Interviewer: The target is a DUF2384 domain-containing protein from a Gammaproteobacteria bacterium, with this sequence: MFARTADTIDEDLQIQAGADNLTRDELAEAGITGFFAIAREWGINNDEARILLGNPSRSRFYELRKGNPAACHSLGDDELDRLAYLTGIYAMLNILYSADSHTDWLRNESNLPADALYRPWGLGSPLQYMLSGQLKALSDIHEYVNAERGGM

The starting design is a 92-residue minibinder: EEEEEEEFLLFLRLFKKVFNGDSDADKLLELVIELINEIASDDERDAFAKLLKKYKKAKKKDDDDDEEARRILFVILFTLFETIVFRRRRRR

Co-folded model of the target and the binder:
């Protein structure tokens, strides 16, 4: 059994959490604000939005939707990463496409086998893949759209 | 170091104001430009400069382009948000 110095690690984490909490809490509030604006623009419902956030409980989800600071400040690293991927995807899609067409991209289904060879999500739509609820799905879409932006 | 923390806090407050709809925007844009210059790498600055040029062009047009100008501002702010989150996660 490996024994790290758990007490020392806990103290270091508390000190770092104190310094990080001054800006991390505000980042979480900003990310939640941005996420629900994106969700409205993408036309996704509350169940879909909850999946994209990593399936918080319904009560926690509605506190986040209300913008409750304590709920926003309780976000962990996984949720912050999700917010960063989602905001990045939104930004890159709006560079690549018009305001009207970028939500069509999210819902564009493909049954062509050639498309499945070049897409991390295979067949179906990018949104269907993102709604798998996995962080990897968000990361994959983010990477794909970033590569498409670089090819412009 | 304490000045960098204050600039991050100002950015986060401006980010929140823009997305909550407090978007009378000329003073906010100047502060966003300052923050881009402080936070973005040289490669990111070129992309932001193109976006700012598009924003100013959209702002010059009449009411029909207000949504386009606001959308460009969201693109800028969301790109900065992504940059900040992933830099904090790297810690290198």
């Amino acid at each position: 059994m490996f024994a790290r110095t758990a007490d020392t690690i806990d103290e270091d984490l508390q000190i770092q959490a104190g310094a990080d909490n001054l800006t991390r809490d505000e980042l979480a509030e900003a990310g939640i604000t941005g996420f629900f604006a994106i969700a409205r623009e993408w036309g996704i419902n509350n169940d879909e939005a909850r999946i994209l956030l990593g399936n918080p409980s319904r009560s926690r989800f509605y506190e986040l939707r209300k913008g409750n600071p304590a709920a926003c400040h309780s976000l962990g690293d996984d949720e912050l990463d999700r917010l960063a991927y989602l905001t990045g995807i939104y930004a890159m899609l709006n560079i690549l496409y018009s305001a009207d067409s970028h939500t069509d991209w999210l819902r564009n289904e493909s049954n062509l086998p050639a498309d499945a060879l070049y897409r991390p999500w295979g067949l179906g739509s990018p949104l269907q893949y993102m709604l798998s609820g996995q962080l990897k799905a968000l990361s994959d879409i983010h990477e794909y759209v970033n590569a498409e932006r670089g090819g412009m | 170091e304490e000045e960098e923390e204050e600039e991050f806090l100002l950015f986060l407050r401006l980010f929140k104001k823009v997305f909550n709809g407090d978007s009378d925007a000329d003073k906010l844009l100047e502060l966003v430009i300052e923050l881009i210059n402080e936070i973005a790498s040289d490669d990111e600055r070129d992309a932001f400069a193109k976006l700012l040029k598009k924003y100013k062009k959209a702002k010059k047009k009449d009411d029909d382009d207000d949504e386009e100008a606001r959308r460009i501002l969201f693109v800028i702010l969301f790109t900065l948000f992504e940059t900040i989150v992933f830099r904090r996660r790297r810690r290198r």

How does it sit?

Designer: Every structure and binding outcome here is computed, with none measured experimentally. The binder leans on its first and fourth helices. In the first, Phe8, Leu12, Phe15 and Phe19 line the target from Thr23 to Thr33. In the fourth, Phe78 and Phe81 cover a largely nonpolar surface around target Gly31, Gly34 and Thr87, while Arg88 and Arg89 pair with target aspartates.

Interviewer: Binder Arg71, in the fourth helix, rests against target Asn94 and Ala99. Would Arg71Asn make a stronger or weaker candidate?

Designer: Far weaker, by prediction. Asparagine keeps no stable contact, probably because it lacks arginine's reach.

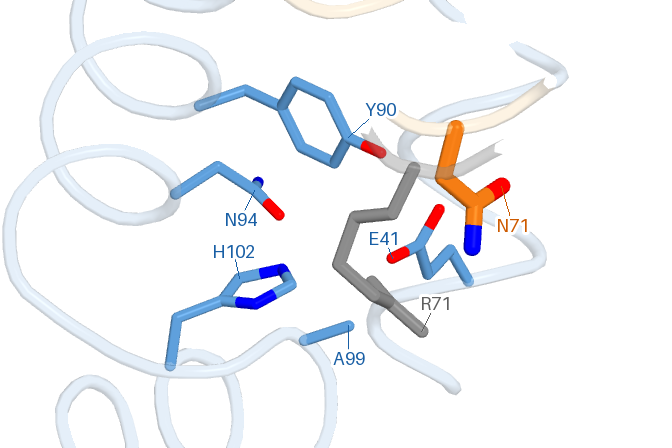
Arg71Asn, with the old side chain gray, the new one orange, and target residues including Asn94 and Ala99 blue. Dashes in these pictures mark polar contacts in a single prediction; the description keeps to bonds found in a majority of the models.

Interviewer: Binder Leu12 meets target Glu26 and Leu27, third-helix Leu51 grazes Ile95, and fourth-helix Glu82 hydrogen-bonds to His142. Are Leu12Val, Leu51Phe and Glu82Val beneficial together?

Designer: No, they are predicted to be very detrimental. The binder cannot be placed reliably. Valine cannot supply that hydrogen bond, but any of the swaps could be responsible.

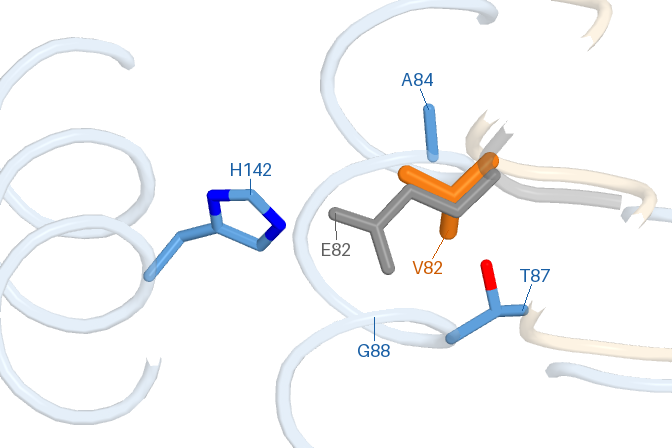
Glu82Val beside target Ala84, Gly88 and His142.

Interviewer: Binder Phe78 covers target Gly34, Ile38, Thr87 and Tyr90. Would Phe78Gln disrupt binding?

Designer: No, it enhances predicted binding, and this becomes the parent sequence on which further swaps are made. Glutamine keeps those contacts except Gly34. The binder shifts, bringing its Ala47, Lys50 and Lys54 against target Arg149, Ile95 and Asn94, respectively. The gain may owe more to that seating than to glutamine's own contacts.

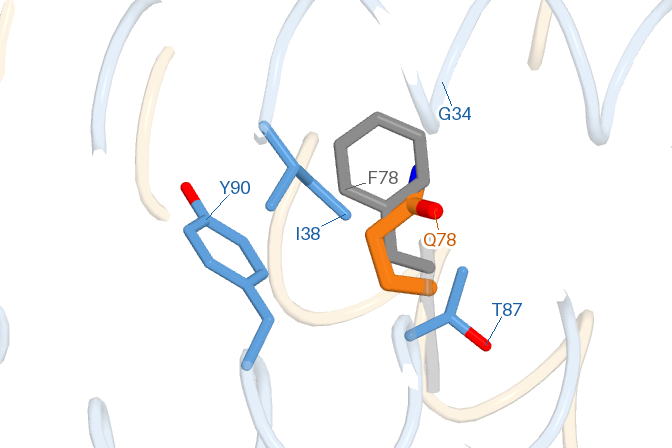
Phe78Gln among target Ile38, Thr87 and Tyr90, with the old binder laid onto the new pose.

Interviewer: In the binder's first helix, Leu14 has no lasting contact and Phe19 touches target Thr33. Should I expect Leu14Glu with Phe19Leu to change binding?

Designer: Expect a change for the worse. Leucine still reaches Thr33, but the binder moves and its Lys54 loses hydrogen bonds to the target backbone. Either the added charge or the missing ring might alter how the helices sit.

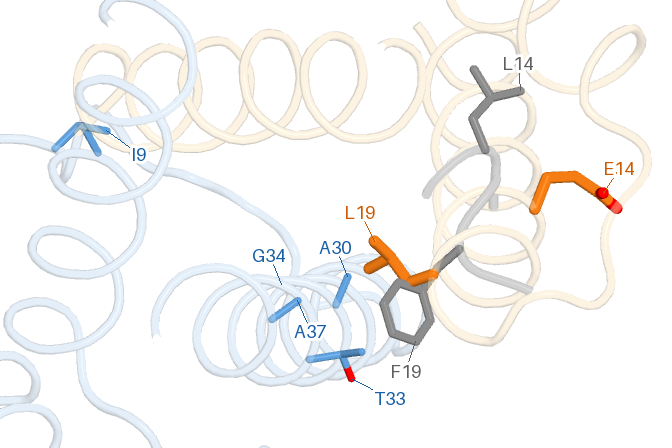
Phe19Leu and Leu14Glu, with target Ala30, Thr33 and Ala37.

Interviewer: In the fourth helix, binder Glu68 has no regular partner, while Phe74 lies over target Gly34, Ala37, Ile38 and Tyr90. Do Glu68Asp and Phe74Tyr make the binder less sticky?

Designer: Yes, much less, as modelled. The tyrosine no longer holds that patch. Its hydroxyl may suit the nonpolar surface poorly, though aspartate could also weaken the helix.

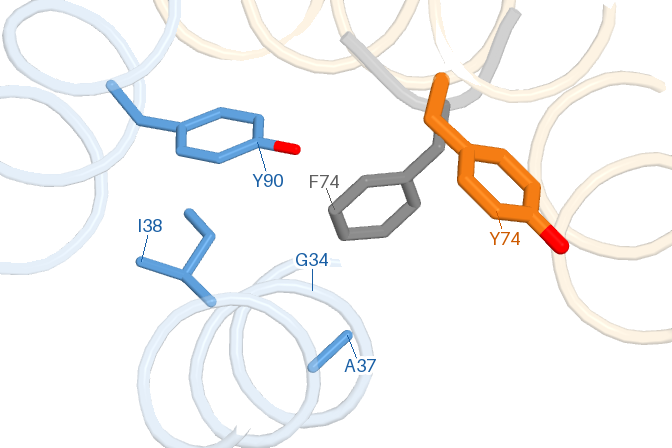
Phe74Tyr with target Gly34, Ala37, Ile38 and Tyr90.

Interviewer: Binder Phe81 nestles among target Leu27, Gly31, Leu83, Ala84 and Thr87, and Glu82 meets Gly88 and His142. Where does Phe81Tyr with Glu82Asp land relative to the parent sequence?

Designer: Far below it in the predictions. Tyrosine hydrogen-bonds to the backbone of target Leu27 but leaves Leu83 and Ala84, while the shorter aspartate loses His142. The new bond apparently cannot repay those losses.

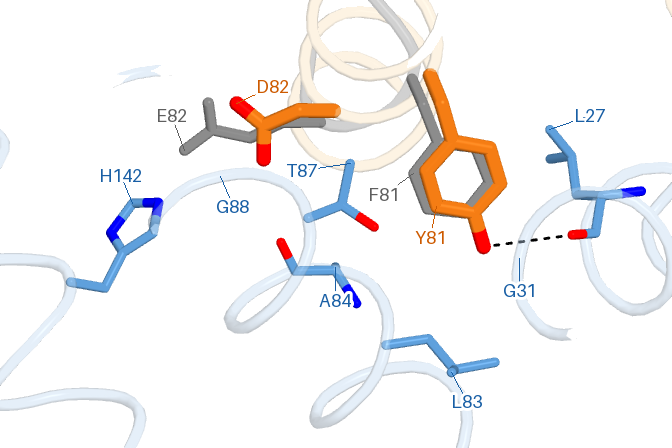
Phe81Tyr and Glu82Asp near target Leu27, Ala84 and His142.

Interviewer: Also in the fourth helix, binder Val75 touches target Tyr90, Ala91 and Asn94, and Phe86 touches Ala84 and Tyr85. Is the Val75Ile, Phe86Arg variant stronger or weaker?

Designer: Stronger, the prediction suggests, and both swaps join the parent sequence. Isoleucine keeps the same partners, arginine just brushes target His142, and a shift brings binder Phe8 onto target Thr23. Isoleucine may fill its space better, but the swaps' effects cannot be separated.

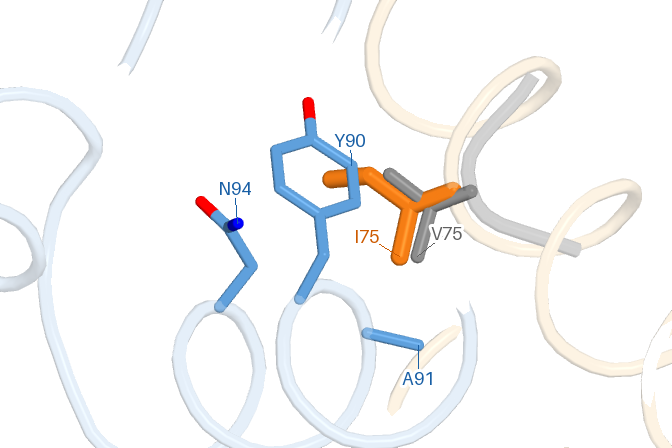
Val75Ile against target Tyr90, Ala91 and Asn94.

Interviewer: Binder Phe8 now contacts target Thr23 and Leu27, while nearby Phe11 skims Leu27 and Ala30. Can Phe8Ser with Phe11Trp be regarded as beneficial?

Designer: No, the computed outcome is about the same, so neither is kept. The binder shifts, with serine scarcely reaching target Glu26 and tryptophan settling on Gly18, Ala19 and Leu22. The larger ring may offset the lost one.

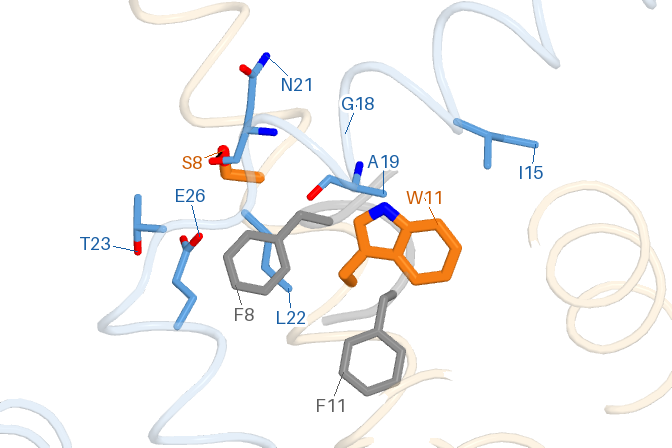
Phe11Trp and Phe8Ser near target Ala19, Leu22 and Glu26, with the old binder laid onto the new pose.

Interviewer: Binder Phe19 sits on target Thr33, and Phe81 between target Leu27 and Leu83. Would Phe19Tyr with Phe81Glu disrupt binding?

Designer: Yes, predicted binding is badly disrupted, and no dependable arrangement emerges. Burying a charge among nonpolar residues is the likely cause, although Phe19Tyr may contribute.

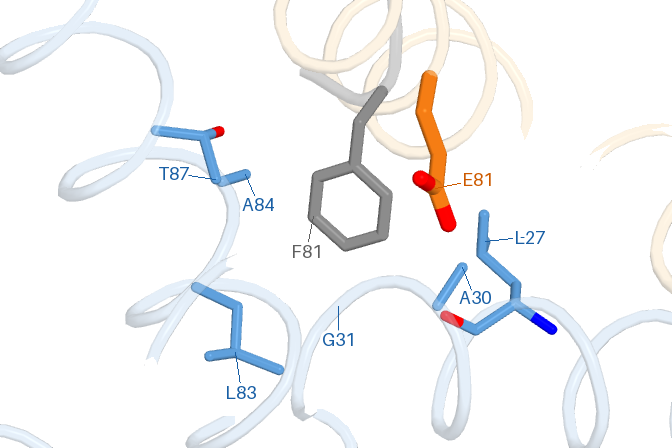
Phe81Glu among target Leu27, Gly31 and Leu83, with the variant laid onto the earlier design's pose.

Interviewer: Binder Glu6, in the first helix, has no consistent contact, while Arg89 forms salt bridges with target Asp77 and Asp81. Would Glu6Leu and Arg89Thr leave binding intact?

Designer: They are expected to worsen it. Threonine only grazes Asp81. Being short and neutral, it cannot replace the salt bridges, which plausibly explains the decline.

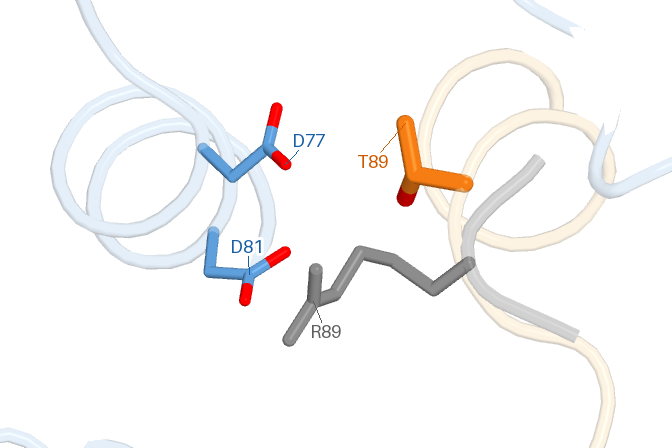
Arg89Thr beside target Asp77 and Asp81.

Interviewer: Binder Leu12 touches target Glu26, Gln78 meets Ile38, Thr87 and Tyr90, and Phe81 occupies its nonpolar site. Do Leu12Ala, Gln78Phe and Phe81Leu reduce stickiness?

Designer: Yes, greatly, according to the prediction. The binder's placement is too uncertain for contacts to explain why. Perhaps leucine cannot fill the space the Phe81 ring leaves.

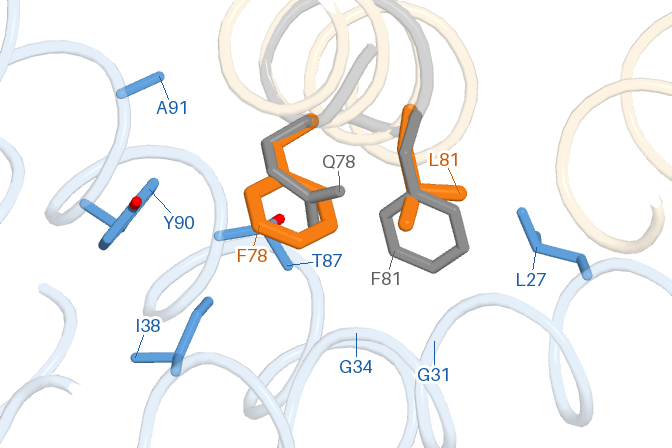
Gln78Phe and Phe81Leu with target Leu27, Ile38, Thr87 and Tyr90.

Interviewer: Binder Phe11 skims target Leu27 and Ala30, and fourth-helix Ile84 presses on Leu27. Where does Phe11Trp with Ile84Val land?

Designer: Far below the parent sequence, as computed. Valine retains Leu27, but tryptophan finds no lasting partner this time, and the binder's third helix loses contacts with target Arg149 and Ile95 as the pose changes. Tryptophan's fit seems to depend on the accompanying swap.

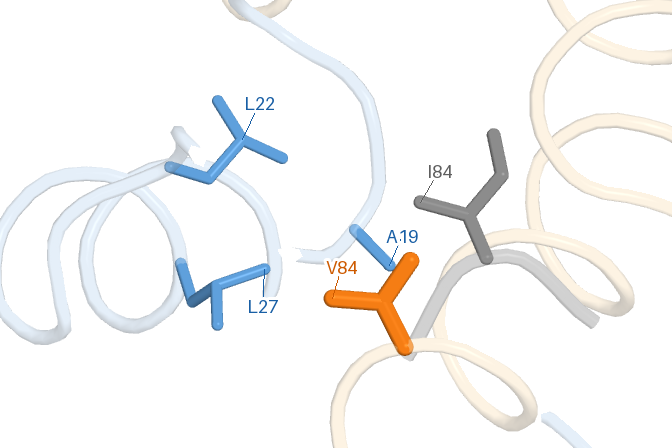
Ile84Val near target Ala19, Leu22 and Leu27.

Interviewer: In that third helix, binder Ala47 lies against target Arg149. Would Ala47Leu be a stronger or weaker candidate?

Designer: Weaker, by prediction. Leucine touches both Arg149 and Ile95 on the target, but the binder shifts and its Lys50 and Lys54 lose Ile95. The extra bulk probably displaces its neighbours.

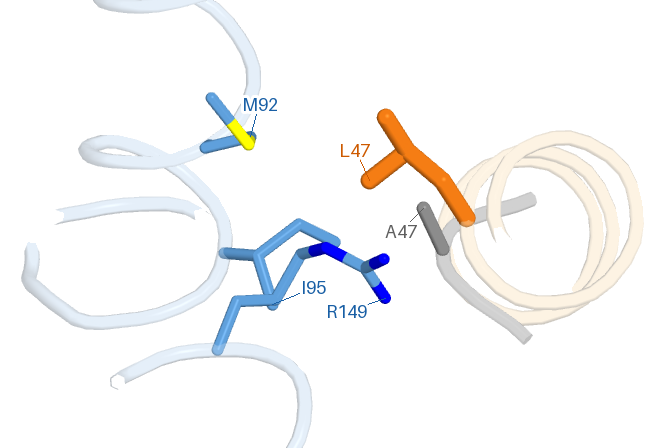
Ala47Leu with target Met92, Ile95 and Arg149.

Interviewer: Next door, binder Asp46 makes a salt bridge with target Arg149. Is Asp46Tyr beneficial?

Designer: No, it is modelled as detrimental. Tyrosine holds no contact, and binder Lys50 loses its hydrogen bond to the Arg149 backbone. The charge pair likely steadies this edge.

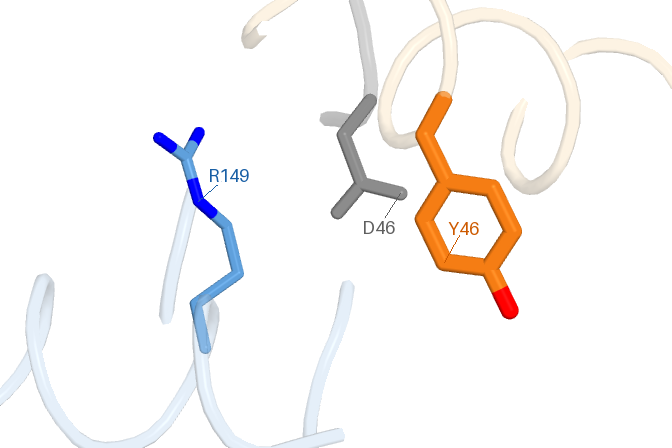
Asp46Tyr beside target Arg149.

Interviewer: Binder Phe81 sits by target Leu27, Glu82 contacts Ala84 and hydrogen-bonds to His142, and Arg86 brushes His142. Would Phe81Tyr, Glu82Arg and Arg86Asn disrupt binding?

Designer: Yes, severely in the prediction, which gives no trustworthy pose. A hydroxyl in the nonpolar site and a reversed charge beside His142 are both plausible causes.

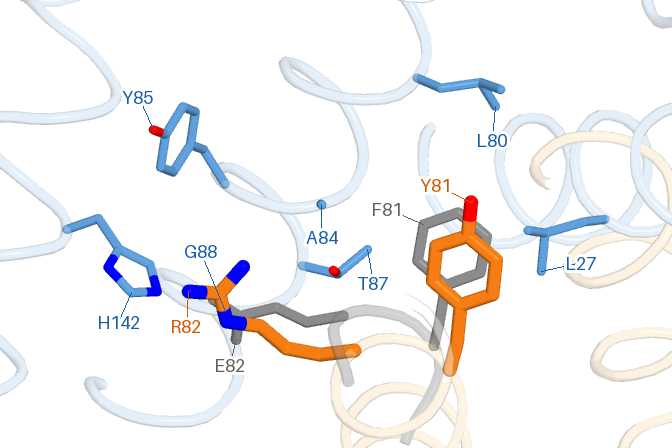
Phe81Tyr and Glu82Arg near target Leu27, Ala84 and His142, with the variant laid onto the earlier design's pose.

Interviewer: Binder Lys50 meets target Ile95, Met152 and the Arg149 backbone. Binder Gln78 touches Ile38, Thr87 and Tyr90, and Arg88 pairs with Asp20. Should Lys50Met, Gln78Tyr and Arg88Tyr change binding?

Designer: Yes, for the worse, as modelled. Methionine keeps Ile95 and Met152 but loses the backbone bond. Binder Tyr88 trades the salt bridge for a hydrogen bond to target Arg24. Binder Tyr78 adds target Gly34, while Phe74 loses its hold there. The lost interactions may outweigh the new ones.

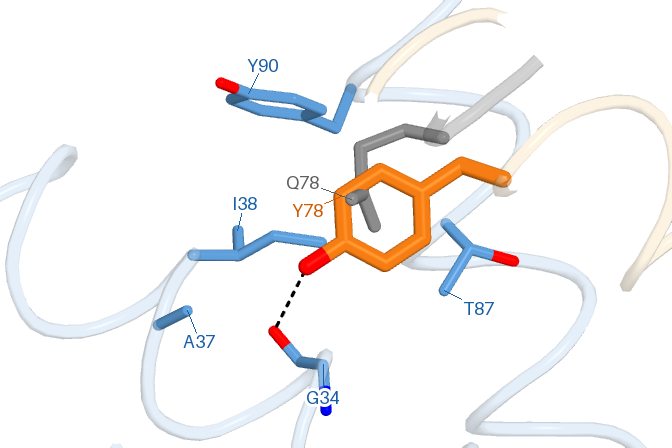
Gln78Tyr among target Gly34, Ile38, Thr87 and Tyr90.

Interviewer: In the first helix, binder Leu9 just reaches target Glu26 and Leu12 rests on it. Binder Gln78 still meets Ile38, Thr87 and Tyr90. Do Leu9Ile, Leu12Ala and Gln78Phe make the binder less sticky?

Designer: No, it is predicted to become stickier, and all three are kept. On the target, isoleucine contacts Leu22, Thr23 and Glu26, alanine meets Glu26 and Leu27, and phenylalanine regains Gly34. The binder shifts, its Arg13 pairing with target Glu26 while its Asp46 and Ala47 leave Arg149. A small residue at 12 may let the first helix settle closer, though no swap is isolated.

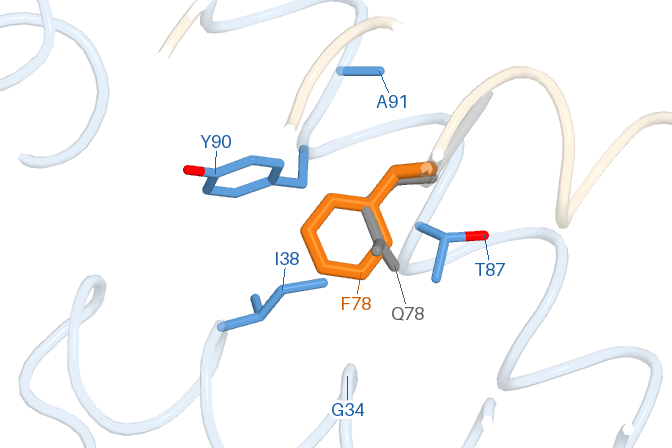
Gln78Phe against target Gly34, Ile38, Thr87 and Tyr90.

Interviewer: Which design comes out best overall?

Designer: That variant, predicted to bind far better than the start: EEEEEEEFILFARLFKKVFNGDSDADKLLELVIELINEIASDDERDAFAKLLKKYKKAKKKDDDDDEEARRILFIILFTLFETIVRRRRRRR

It carries Leu9Ile, Leu12Ala, Val75Ile and Phe86Arg, with position 78 back to phenylalanine.

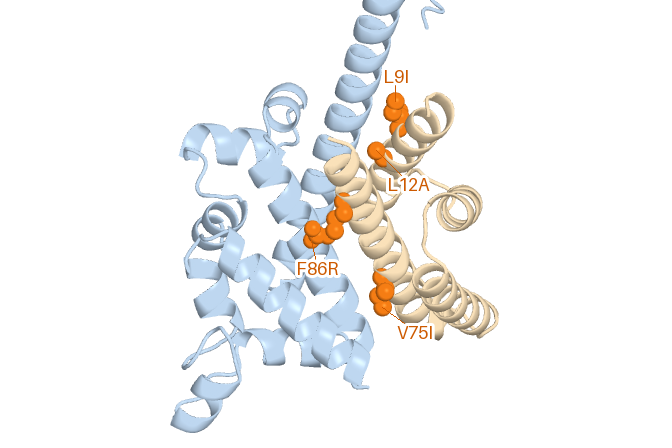
The final complex, with the target pale blue, the binder pale orange, and side chains that differ from the start as orange spheres.

Interviewer: What does this target want from a binder?

Designer: The predictions favor a nonpolar centre with charged edges. Binder Phe81 covers the site around target Leu27 and Gly31, and every variant replacing it fares far worse, though always alongside other swaps. Tellingly, Leu12Ala and Gln78Phe lose with Phe81Leu but win with Leu9Ile. Position 78 accepts glutamine or phenylalanine, apparently depending on the seating. Binder Ile75 extends the nonpolar face, as do Phe8, Ile9, a small Ala12, Phe15 and Phe19.

Around that centre, the predictions favor long polar side chains on the binder: Arg71 reaching target Asn94, Glu82 bonding to His142, Arg13 and Lys16 facing Glu26 and Glu29, and Arg88 and Arg89 pairing with Asp20, Asp77 and Asp81. They disfavor shortening Arg71 and, where the third helix engages, enlarging Ala47 or losing the Asp46 salt bridge. Combined swaps also argue against giving up Glu82 or Arg89, adding a hydroxyl at 74, or putting a hydroxyl or charge at 81.